# Shaping a minibinder for a ProQ/FinO protein

The surface this binder covers is a patchwork of helices and loops, rich in lysine and arginine, with nonpolar side chains among the charges. It belongs to a ProQ/FinO domain-containing protein from Enterobacterales.

Target sequence: MTIQTLTLKRKNPPATNTPKRIQVKTLQETPQQPKKKNKADVHAKKKQHRIDRIAQHWTLFSEPEAKPLMIGIKEALIEDAKDRELDIPESHIKQGLRSYISRKAYLKALTLGGNRFDMNGQPSGEVTPEQQSIAEQKLIEWLKK

Starting minibinder, 63 residues: RRLRLLRAARYAKTNEEAFDFVDRIMEESDDEEMEEYILDLEEMGLPRTARIAMLHYLIWKQV

The predicted pose of the binder on its target:
Amino acid sequence: MTIQTLTLKRKNPPATNTPKRIQVKTLQETPQQPKKKNKADVHAKKKQHRIDRIAQHWTLFSEPEAKPLMIGIKEALIEDAKDRELDIPESHIKQGLRSYISRKAYLKALTLGGNRFDMNGQPSGEVTPEQQSIAEQKLIEWLKK
Amino acid sequence: RRLRLLRAARYAKTNEEAFDFVDRIMEESDDEEMEEYILDLEEMGLPRTARIAMLHYLIWKQV
């Protein structure tokens, strides 16, 4: 199964201040020279910081091995935080999850397939072959020149 | 903020830079913002970056 092109349609008209108009006017410049690792190090620290924030409340995210997450874990975490009155806003839950799933290790876990895991680290659902294919495509893109 | 991030897309020339860029824009974006970024990247003539963003979005939708 190949998902080479998925087309999205805008649901709303573009805002009057569409950024693409500015981008078109700005000449592209600066052939990207290999950059120092400074920016990558900062980004990696921010990514880990976002994960650490949710790991304070759900130890699944502190485990060294990345695990495929159950479908609907975002809502489950939000409800659990509400039920236990945890000092974490919904935005931090979402940001932490986005950072968690953006890691290469998570991508590799999805490509292996198998179980998905709930907020308590217990099996809950499986990675479907279609979901494995999406992860494989992203990993392939990562390995391209 | 959105304009600043999209301007940076032009500087992400290597595959690694494109992945880093996508991570940066998606990690703080809601679903609608992710969709808008993907469309904007396609319209800017950056189809590989848009594909990377689409694949990230599809994985996020599973969560």
């Amino acid at each position: 199964m190949t998902i080479q092109t998925l087309t999205l349609k805008r649901k709303n008209p573009p805002a009057t201040n569409t950024p693409k108009r500015i981008q078109v006017k700005t000449l592209q410049e600066t052939p990207q020279q290999p950059k120092k690792k400074n920016k990558a190090d900062v980004h990696a620290k921010k990514k880990q910081h976002r994960i650490d924030r949710i790991a304070q409340h759900w130890t699944l995210f502190s485990e060294p091995e990345a695990k495929p997450l159950m479908i609907g874990i975002k809502e489950a975490l939000i409800e659990d935080a509400k039920d236990r009155e945890l000092d974490i806003p919904e935005s931090h839950i979402k940001q932490g999850l986005r950072s968690y799933i953006s890691r290469k290790a998570y991508l590799k876990a999805l490509t292996l397939g198998g179980n998905r895991f709930d907020m308590n680290g217990q099996p809950s659902g499986e990675v479907t072959p279609e979901q494995q294919s999406i992860a494989e495509q992203k990993l392939i893109e990562w390995l391209k020149k | 903020r959105r304009l600043r991030l999209l301007r940076a897309a032009r500087y992400a020339k290597t595959n690694e830079e494109a992945f880093d860029f996508v991570d940066r824009i998606m990690e703080e974006s809601d679903d609608e913002e992710m969709e808008e970024y993907i469309l904007d990247l396609e319209e800017m003539g950056l189809p590989r970056t848009a594909r990377i963003a689409m694949l990230h979005y599809l994985i996020w939708k599973q969560v």

All structures and outcomes here are computational estimates, and none has been measured. Each step makes one or more substitutions in the template, the best design so far, and is compared with it.

## Step 1: Arg24Tyr

Problem: What does Arg24Tyr do in the binder's second helix?

Solution: The score is about level, so the template stays. Arginine rests against target His43, which tyrosine only grazes. Binder Glu27 gains a hydrogen bond to target Ser99, while binder Asp20 loses one to His43.

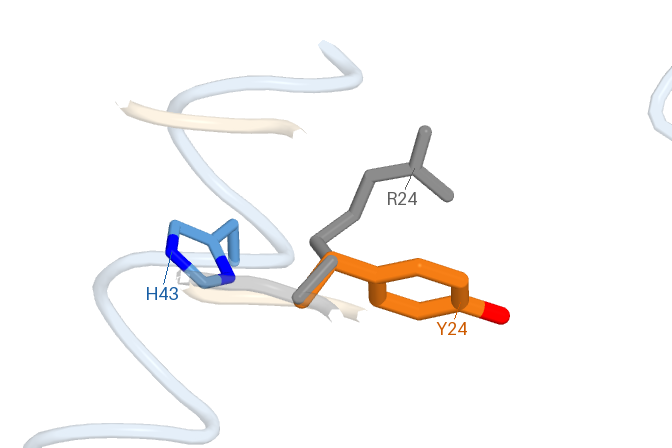
Arg24Tyr beside target His43, with the old side chain gray, the new one orange and the target's residues blue. Dashes in these pictures mark polar contacts in a single prediction; only those that persist from model to model count as bonds in the text.

## Step 2: Asp20His

Problem: How does Asp20His fare, one helical turn earlier?

Solution: The calculation has no real preference, and aspartate remains. Both side chains lie against target His43 and hydrogen-bond to it, so that contact apparently needs no negative charge.

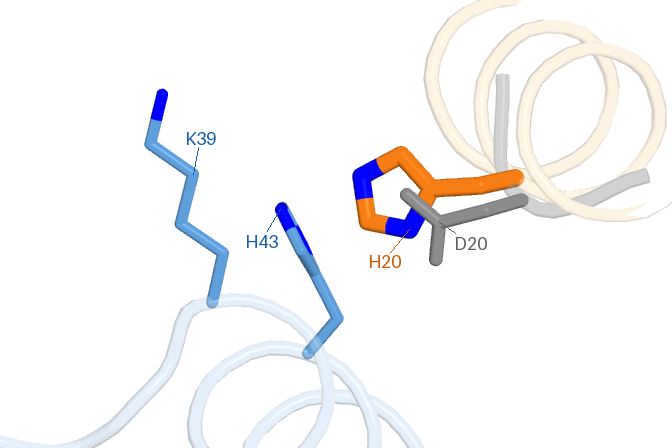
Asp20His with target Lys39 and His43.

## Step 3: Arg2Phe, Arg7Tyr and Glu27Gln

Problem: What follows from Arg2Phe and Arg7Tyr in helix 1, with Glu27Gln in helix 2?

Solution: The modelled interface holds steady despite a shifted pose, and none is kept. Phe2 removes a like-charge pairing with target Arg10, and Tyr7 hydrogen-bonds to target Lys39. Gln27 trades a salt bridge with target Arg50 for a hydrogen bond to the target's Gln95 backbone. Gains and losses may cancel.

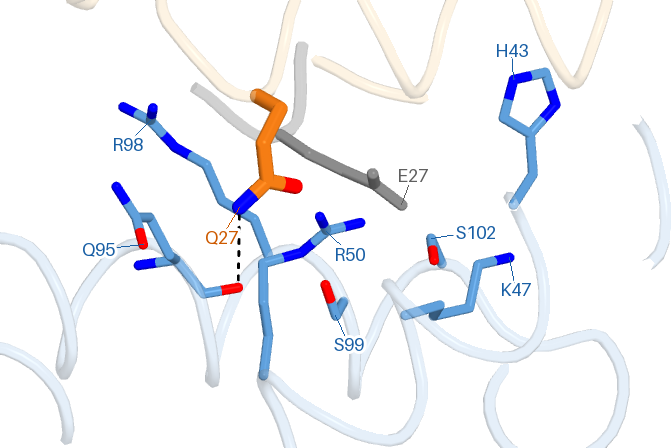
Glu27Gln among target residues including Arg50, Gln95 and Arg98.

## Step 4: Asp20Ile

Problem: What happens when Asp20Ile places a branched hydrocarbon in helix 2?

Solution: The design is superior by the score and becomes the template. Isoleucine gives up the hydrogen bond to target His43 but nestles against both it and Ala40, while binder Asp23 takes over the bond. Broader nonpolar contact plausibly explains the gain.

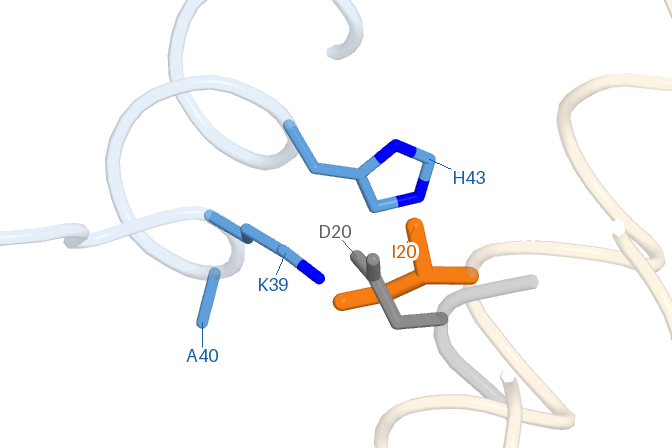
Asp20Ile with target Lys39, Ala40 and His43.

## Step 5: Glu27Leu

Problem: How does the end of helix 2 respond to Glu27Leu?

Solution: The modelled interface improves, and Leu27 is carried forward. The salt bridge to target Arg50 disappears, but leucine lies along Arg50 and Gln95 and keeps the backbone hydrogen bond to target Arg98. Long polar side chains have hydrocarbon stems, which probably suit leucine here.

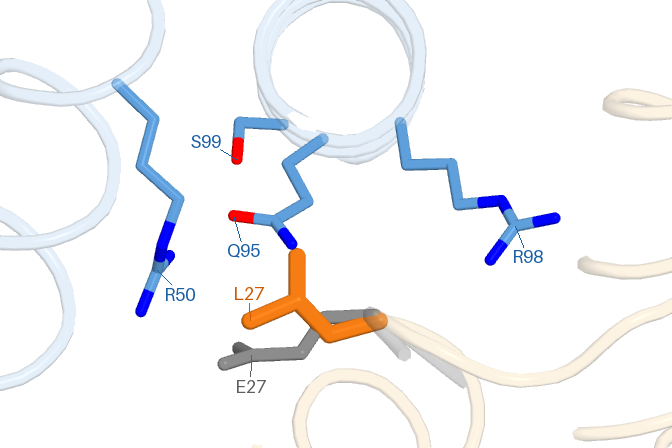
Glu27Leu with target Arg50, Gln95, Arg98 and Ser99.

## Step 6: Met26Phe

Problem: Does Met26Phe, next door in helix 2, matter?

Solution: It is neither favored nor disfavored, so methionine stays. Both residues hydrogen-bond to target Arg98 through their backbone, which the side-chain swap leaves available.

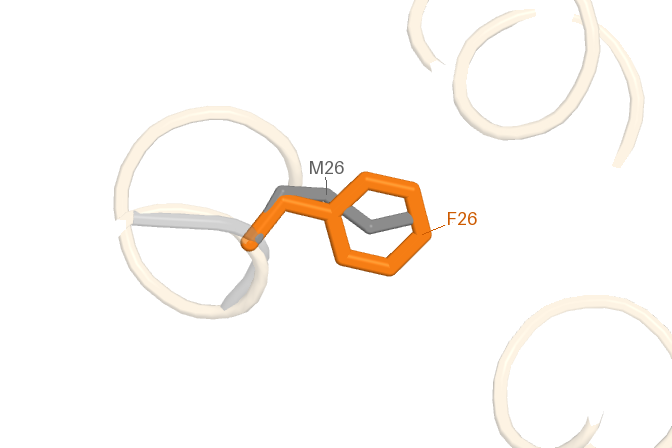
Met26Phe, with the old binder laid onto the new pose and no target residue near enough to draw.

## Step 7: Arg24Glu

Problem: What comes of reversing a charge in helix 2 with Arg24Glu?

Solution: The designs are comparable by the score, and the template stands. Arg24 has no lasting target contact by now, and glutamate merely brushes target His43, finding no salt bridge.

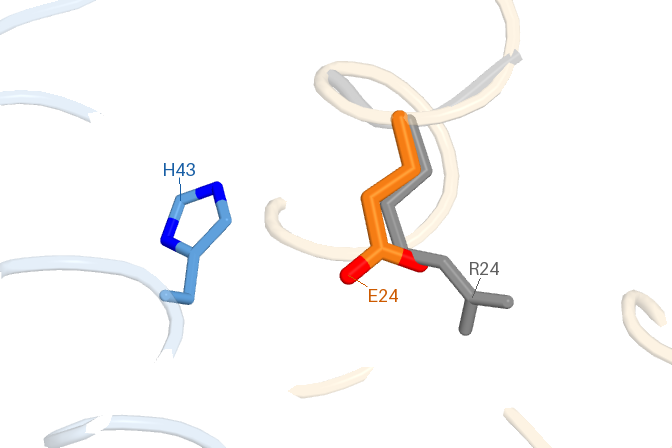
Arg24Glu near target His43.

## Step 8: Ile59Glu

Problem: What is the effect of Ile59Glu in helix 4?

Solution: The modelled interface deteriorates sharply, and isoleucine is retained. It sits against target Ile101 and Ile134. Glutamate instead meets target Tyr106 and Leu110, hydrogen-bonding to the former and forming a salt bridge with target Arg116. These bonds probably cannot repay the lost hydrophobic contact and the cost of stripping water from a charge.

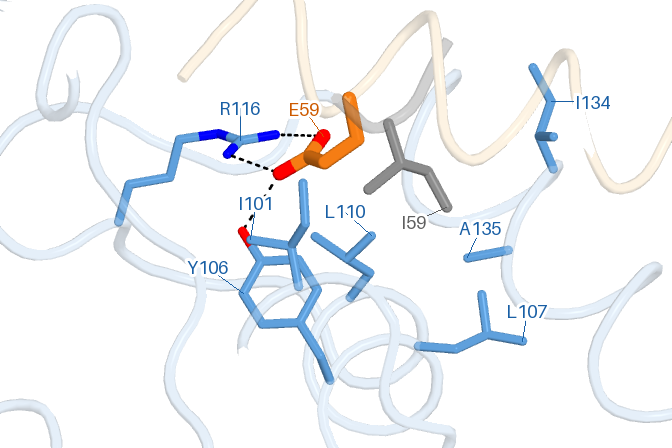
Ile59Glu amid target residues including Ile101, Tyr106, Leu110, Arg116 and Ile134.

## Step 9: Glu17Gly

Problem: What if Glu17Gly removes a side chain from helix 2?

Solution: The calculation is indifferent, and glutamate stays. Neither residue makes a sustained contact with the target, which may be why so little changes.

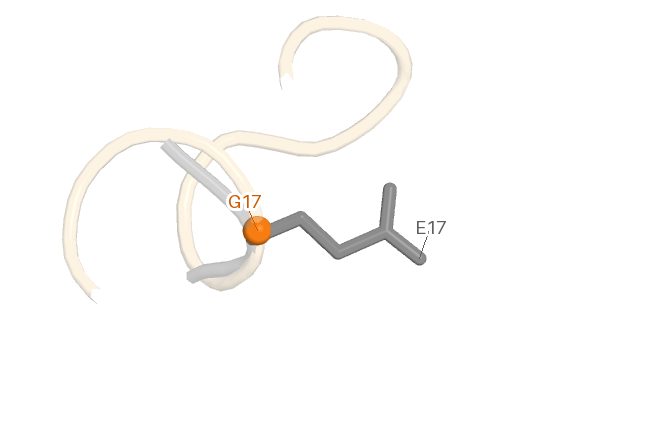
Glu17Gly, with the old binder overlaid on the new pose and no target residue within drawing range.

## Step 10: Phe19Val, Glu28Asp and Asp30Ser

Problem: How does Phe19Val in helix 2 fare alongside Glu28Asp and Asp30Ser in the following loop?

Solution: The trio is favored by the calculation and enters the template. Val19 keeps phenylalanine's contact with target Trp142 but leaves Lys138 and Glu141, while binder Asn15 and Ile52 gain contacts with Glu141. Asp28 hydrogen-bonds to target Gln95, which glutamate only skimmed, and Ser30 drops a faint touch on target Arg98. The smaller residues may allow a closer fit, but none can be credited alone.

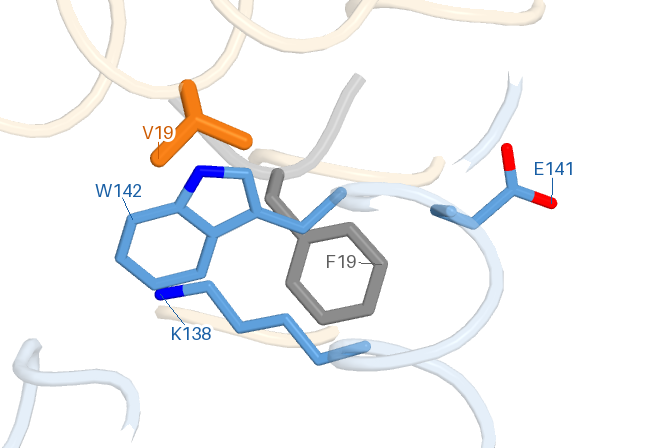
Phe19Val with target Lys138, Glu141 and Trp142.

## Step 11: Asn15Ser, Arg24Glu and Leu39Arg

Problem: What do Asn15Ser and Arg24Glu in helix 2 do together with Leu39Arg in helix 3?

Solution: They roughly tie with the template and are set aside. Ser15 loses asparagine's bond to the target's Glu141 side chain but bonds to the backbone there and at Lys144. Glu24 grazes target His43. Arg39 abandons leucine's contacts with target Leu8, Lys9 and Arg10, and the contacts do not explain why that costs so little.

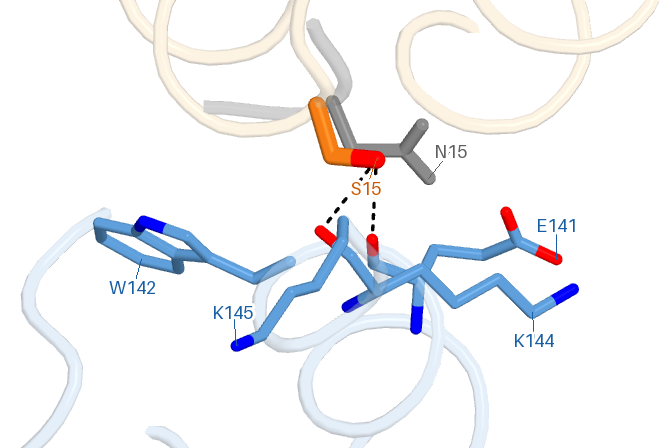
Asn15Ser with target Glu141, Trp142, Lys144 and Lys145.

## Step 12: Glu16Tyr, Glu36Ile and His56Phe

Problem: Where do Glu16Tyr, Glu36Ile and His56Phe, in helices 2, 3 and 4, take the design?

Solution: It is inferior by the score, and all three are dropped. Tyr16 settles against target Trp142, and Ile36 loses a slight touch on target Arg10. Phe56 presses on target Arg98, Ile101, Ser102 and Lys138, where histidine made only glancing contact. Meanwhile, binder Asp23 and Met26 lose their hydrogen bonds to the target. Added bulk may unsettle helix 2, though no single cause is isolated.

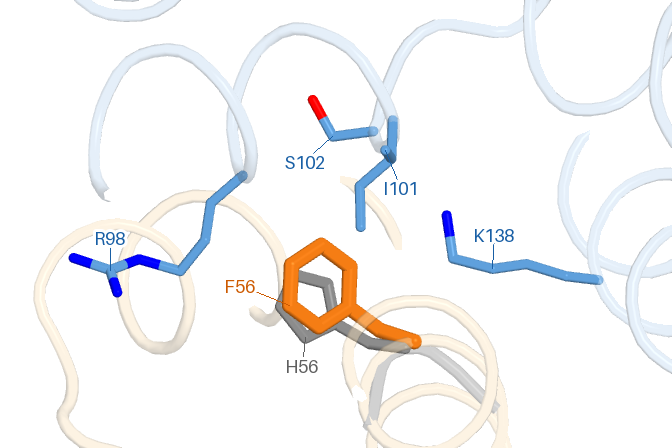
His56Phe with target Arg98, Ile101, Ser102 and Lys138.

## Step 13: Asn15Asp, Ile20Glu and Asp28Glu

Problem: What results from Asn15Asp and Ile20Glu in helix 2, plus Asp28Glu in the loop?

Solution: The calculation strongly disfavors the set, so the template is unchanged. Asp15 replaces hydrogen bonds to target Glu141 with a close pairing of negative charges. Glu20 loses contact with target Ala40, and Glu28 loses the hydrogen bond to target Gln95. Repulsion and the undoing of earlier contacts could both contribute.

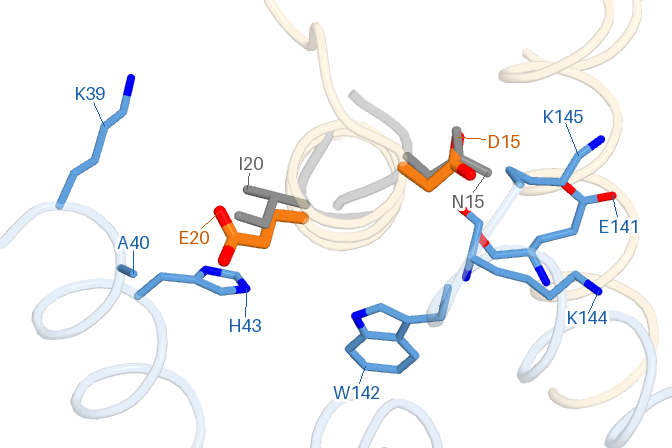
Asn15Asp and Ile20Glu with target residues including Ala40, His43 and Glu141.

## Step 14: Glu43Asp

Problem: Does shortening an acid in helix 3, Glu43Asp, make a difference?

Solution: The score hardly moves, and glutamate is kept. Aspartate loses the salt bridge to target Arg10, suggesting that this pairing contributes little.

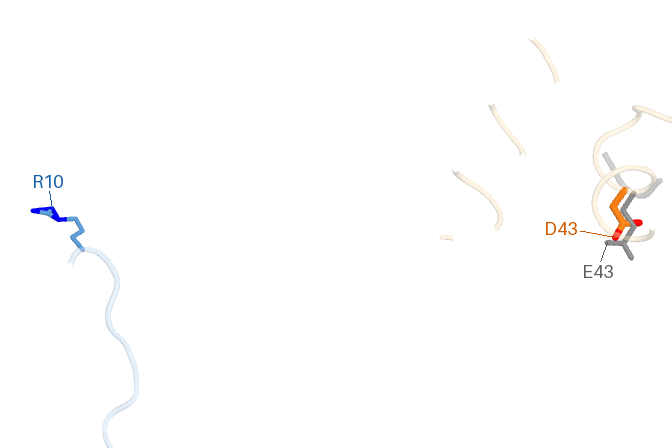
Glu43Asp near target Arg10.

## Step 15: Asn15Ser, Glu16Lys and Met54Arg

Problem: How do Asn15Ser and Glu16Lys in helix 2 combine with Met54Arg in helix 4?

Solution: The modelled interface neither improves nor deteriorates, and none is adopted. Ser15 still hydrogen-bonds to target Glu141, and Lys16 adds a backbone bond to it. Arg54 exchanges methionine's contacts along target Leu6, Thr7 and Leu8 for a bond to the Leu6 backbone. Binder Ile20 loses its contacts, perhaps offsetting any gains.

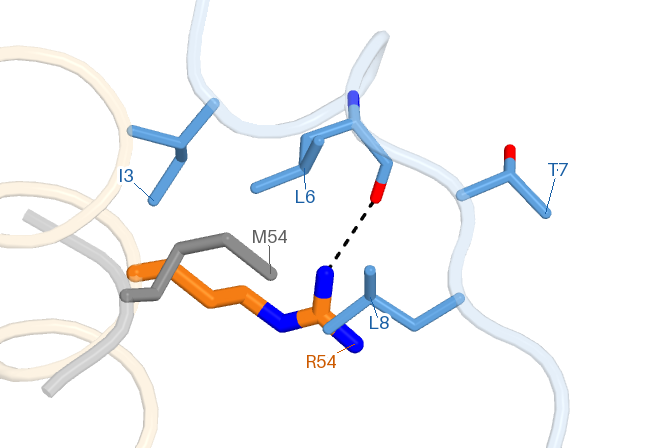
Met54Arg with target Ile3, Leu6, Thr7 and Leu8.

## Step 16: Met54His

Problem: What does Met54His do by itself in helix 4?

Solution: The result is on a par with the template, which stays. Histidine lets go of target Leu6, Thr7 and Leu8, and binder helix 3 also parts from Leu8. This stretch of the target seems to count for little.

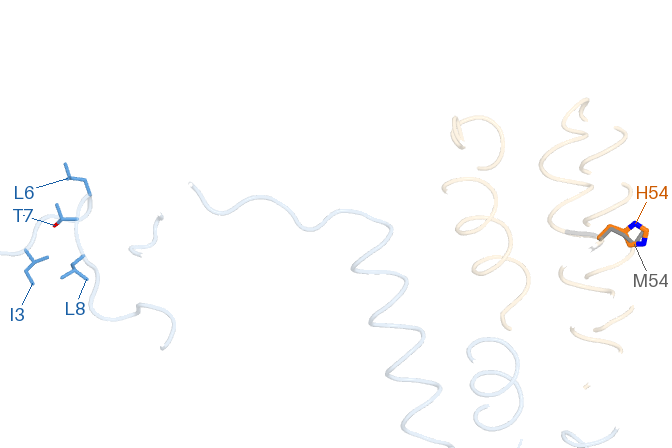
Met54His with target Ile3, Leu6, Thr7 and Leu8.

## Step 17: Arg51Ile

Problem: How does helix 4 take Arg51Ile?

Solution: The calculation rates both about equally, and arginine remains. Isoleucine still touches target Glu141 but loses the salt bridge to it and the hydrogen bond to target Gln137, so those bonds appear dispensable.

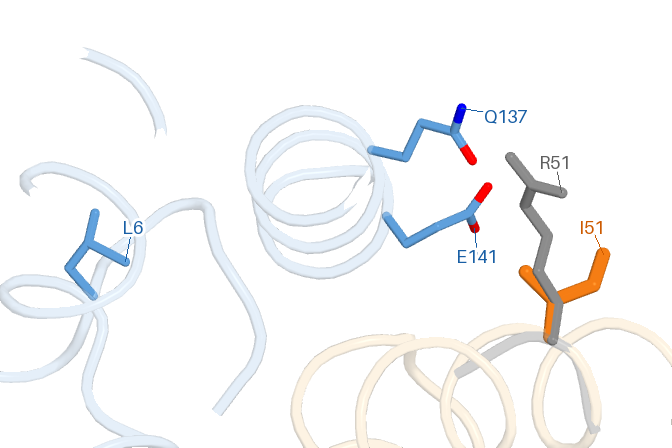
Arg51Ile with target Leu6, Gln137 and Glu141.

## What this target wants

The best design comes from step 10 and carries Phe19Val, Asp20Ile, Glu27Leu, Glu28Asp and Asp30Ser. It is far superior to the start by the score, and its interface is predicted with confidence.

Final sequence: RRLRLLRAARYAKTNEEAVIFVDRIMLDSSDEEMEEYILDLEEMGLPRTARIAMLHYLIWKQV

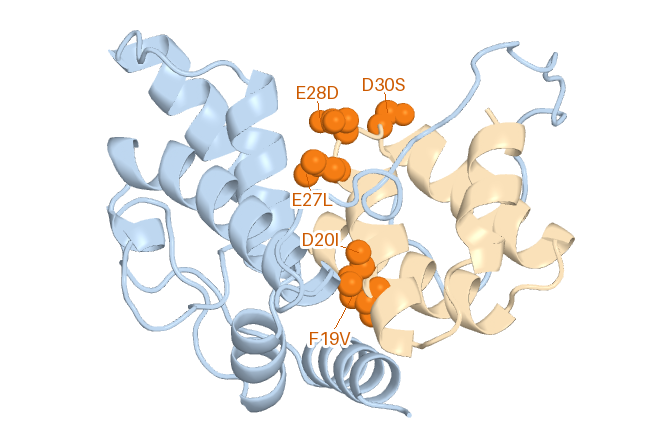
The final complex, with the target pale blue, the binder pale orange and side chains that differ from the start as orange spheres.

Despite the target's many positive charges, the predictions favor nonpolar side chains at several key binder positions: Ile59 against target Ile101 and Ile134, Ile20 against target Ala40 and His43, and Leu27 along target Arg50 and Gln95. Binder Trp60 and Val63 also cover target Leu97 and Ile101, though no substitution tests them.

Around these, the predictions favor Val19, Asp28 and Ser30 as a group, and accept a neutral hydrogen-bonding residue at binder position 15, facing target Glu141. Binder positions 17 and 24 look tolerant, as do the salt bridges from positions 43 and 51 and the contacts with the target's N-terminal loop.

The clearest thing to avoid is an acid at binder position 59, even though it finds a salt bridge. Acids at positions 15 and 20, and larger aromatics at 16 and 56, also call for caution, although those substitutions are disfavored only within combinations. On this surface, the predictions favor well-fitted nonpolar contact over added charge pairs.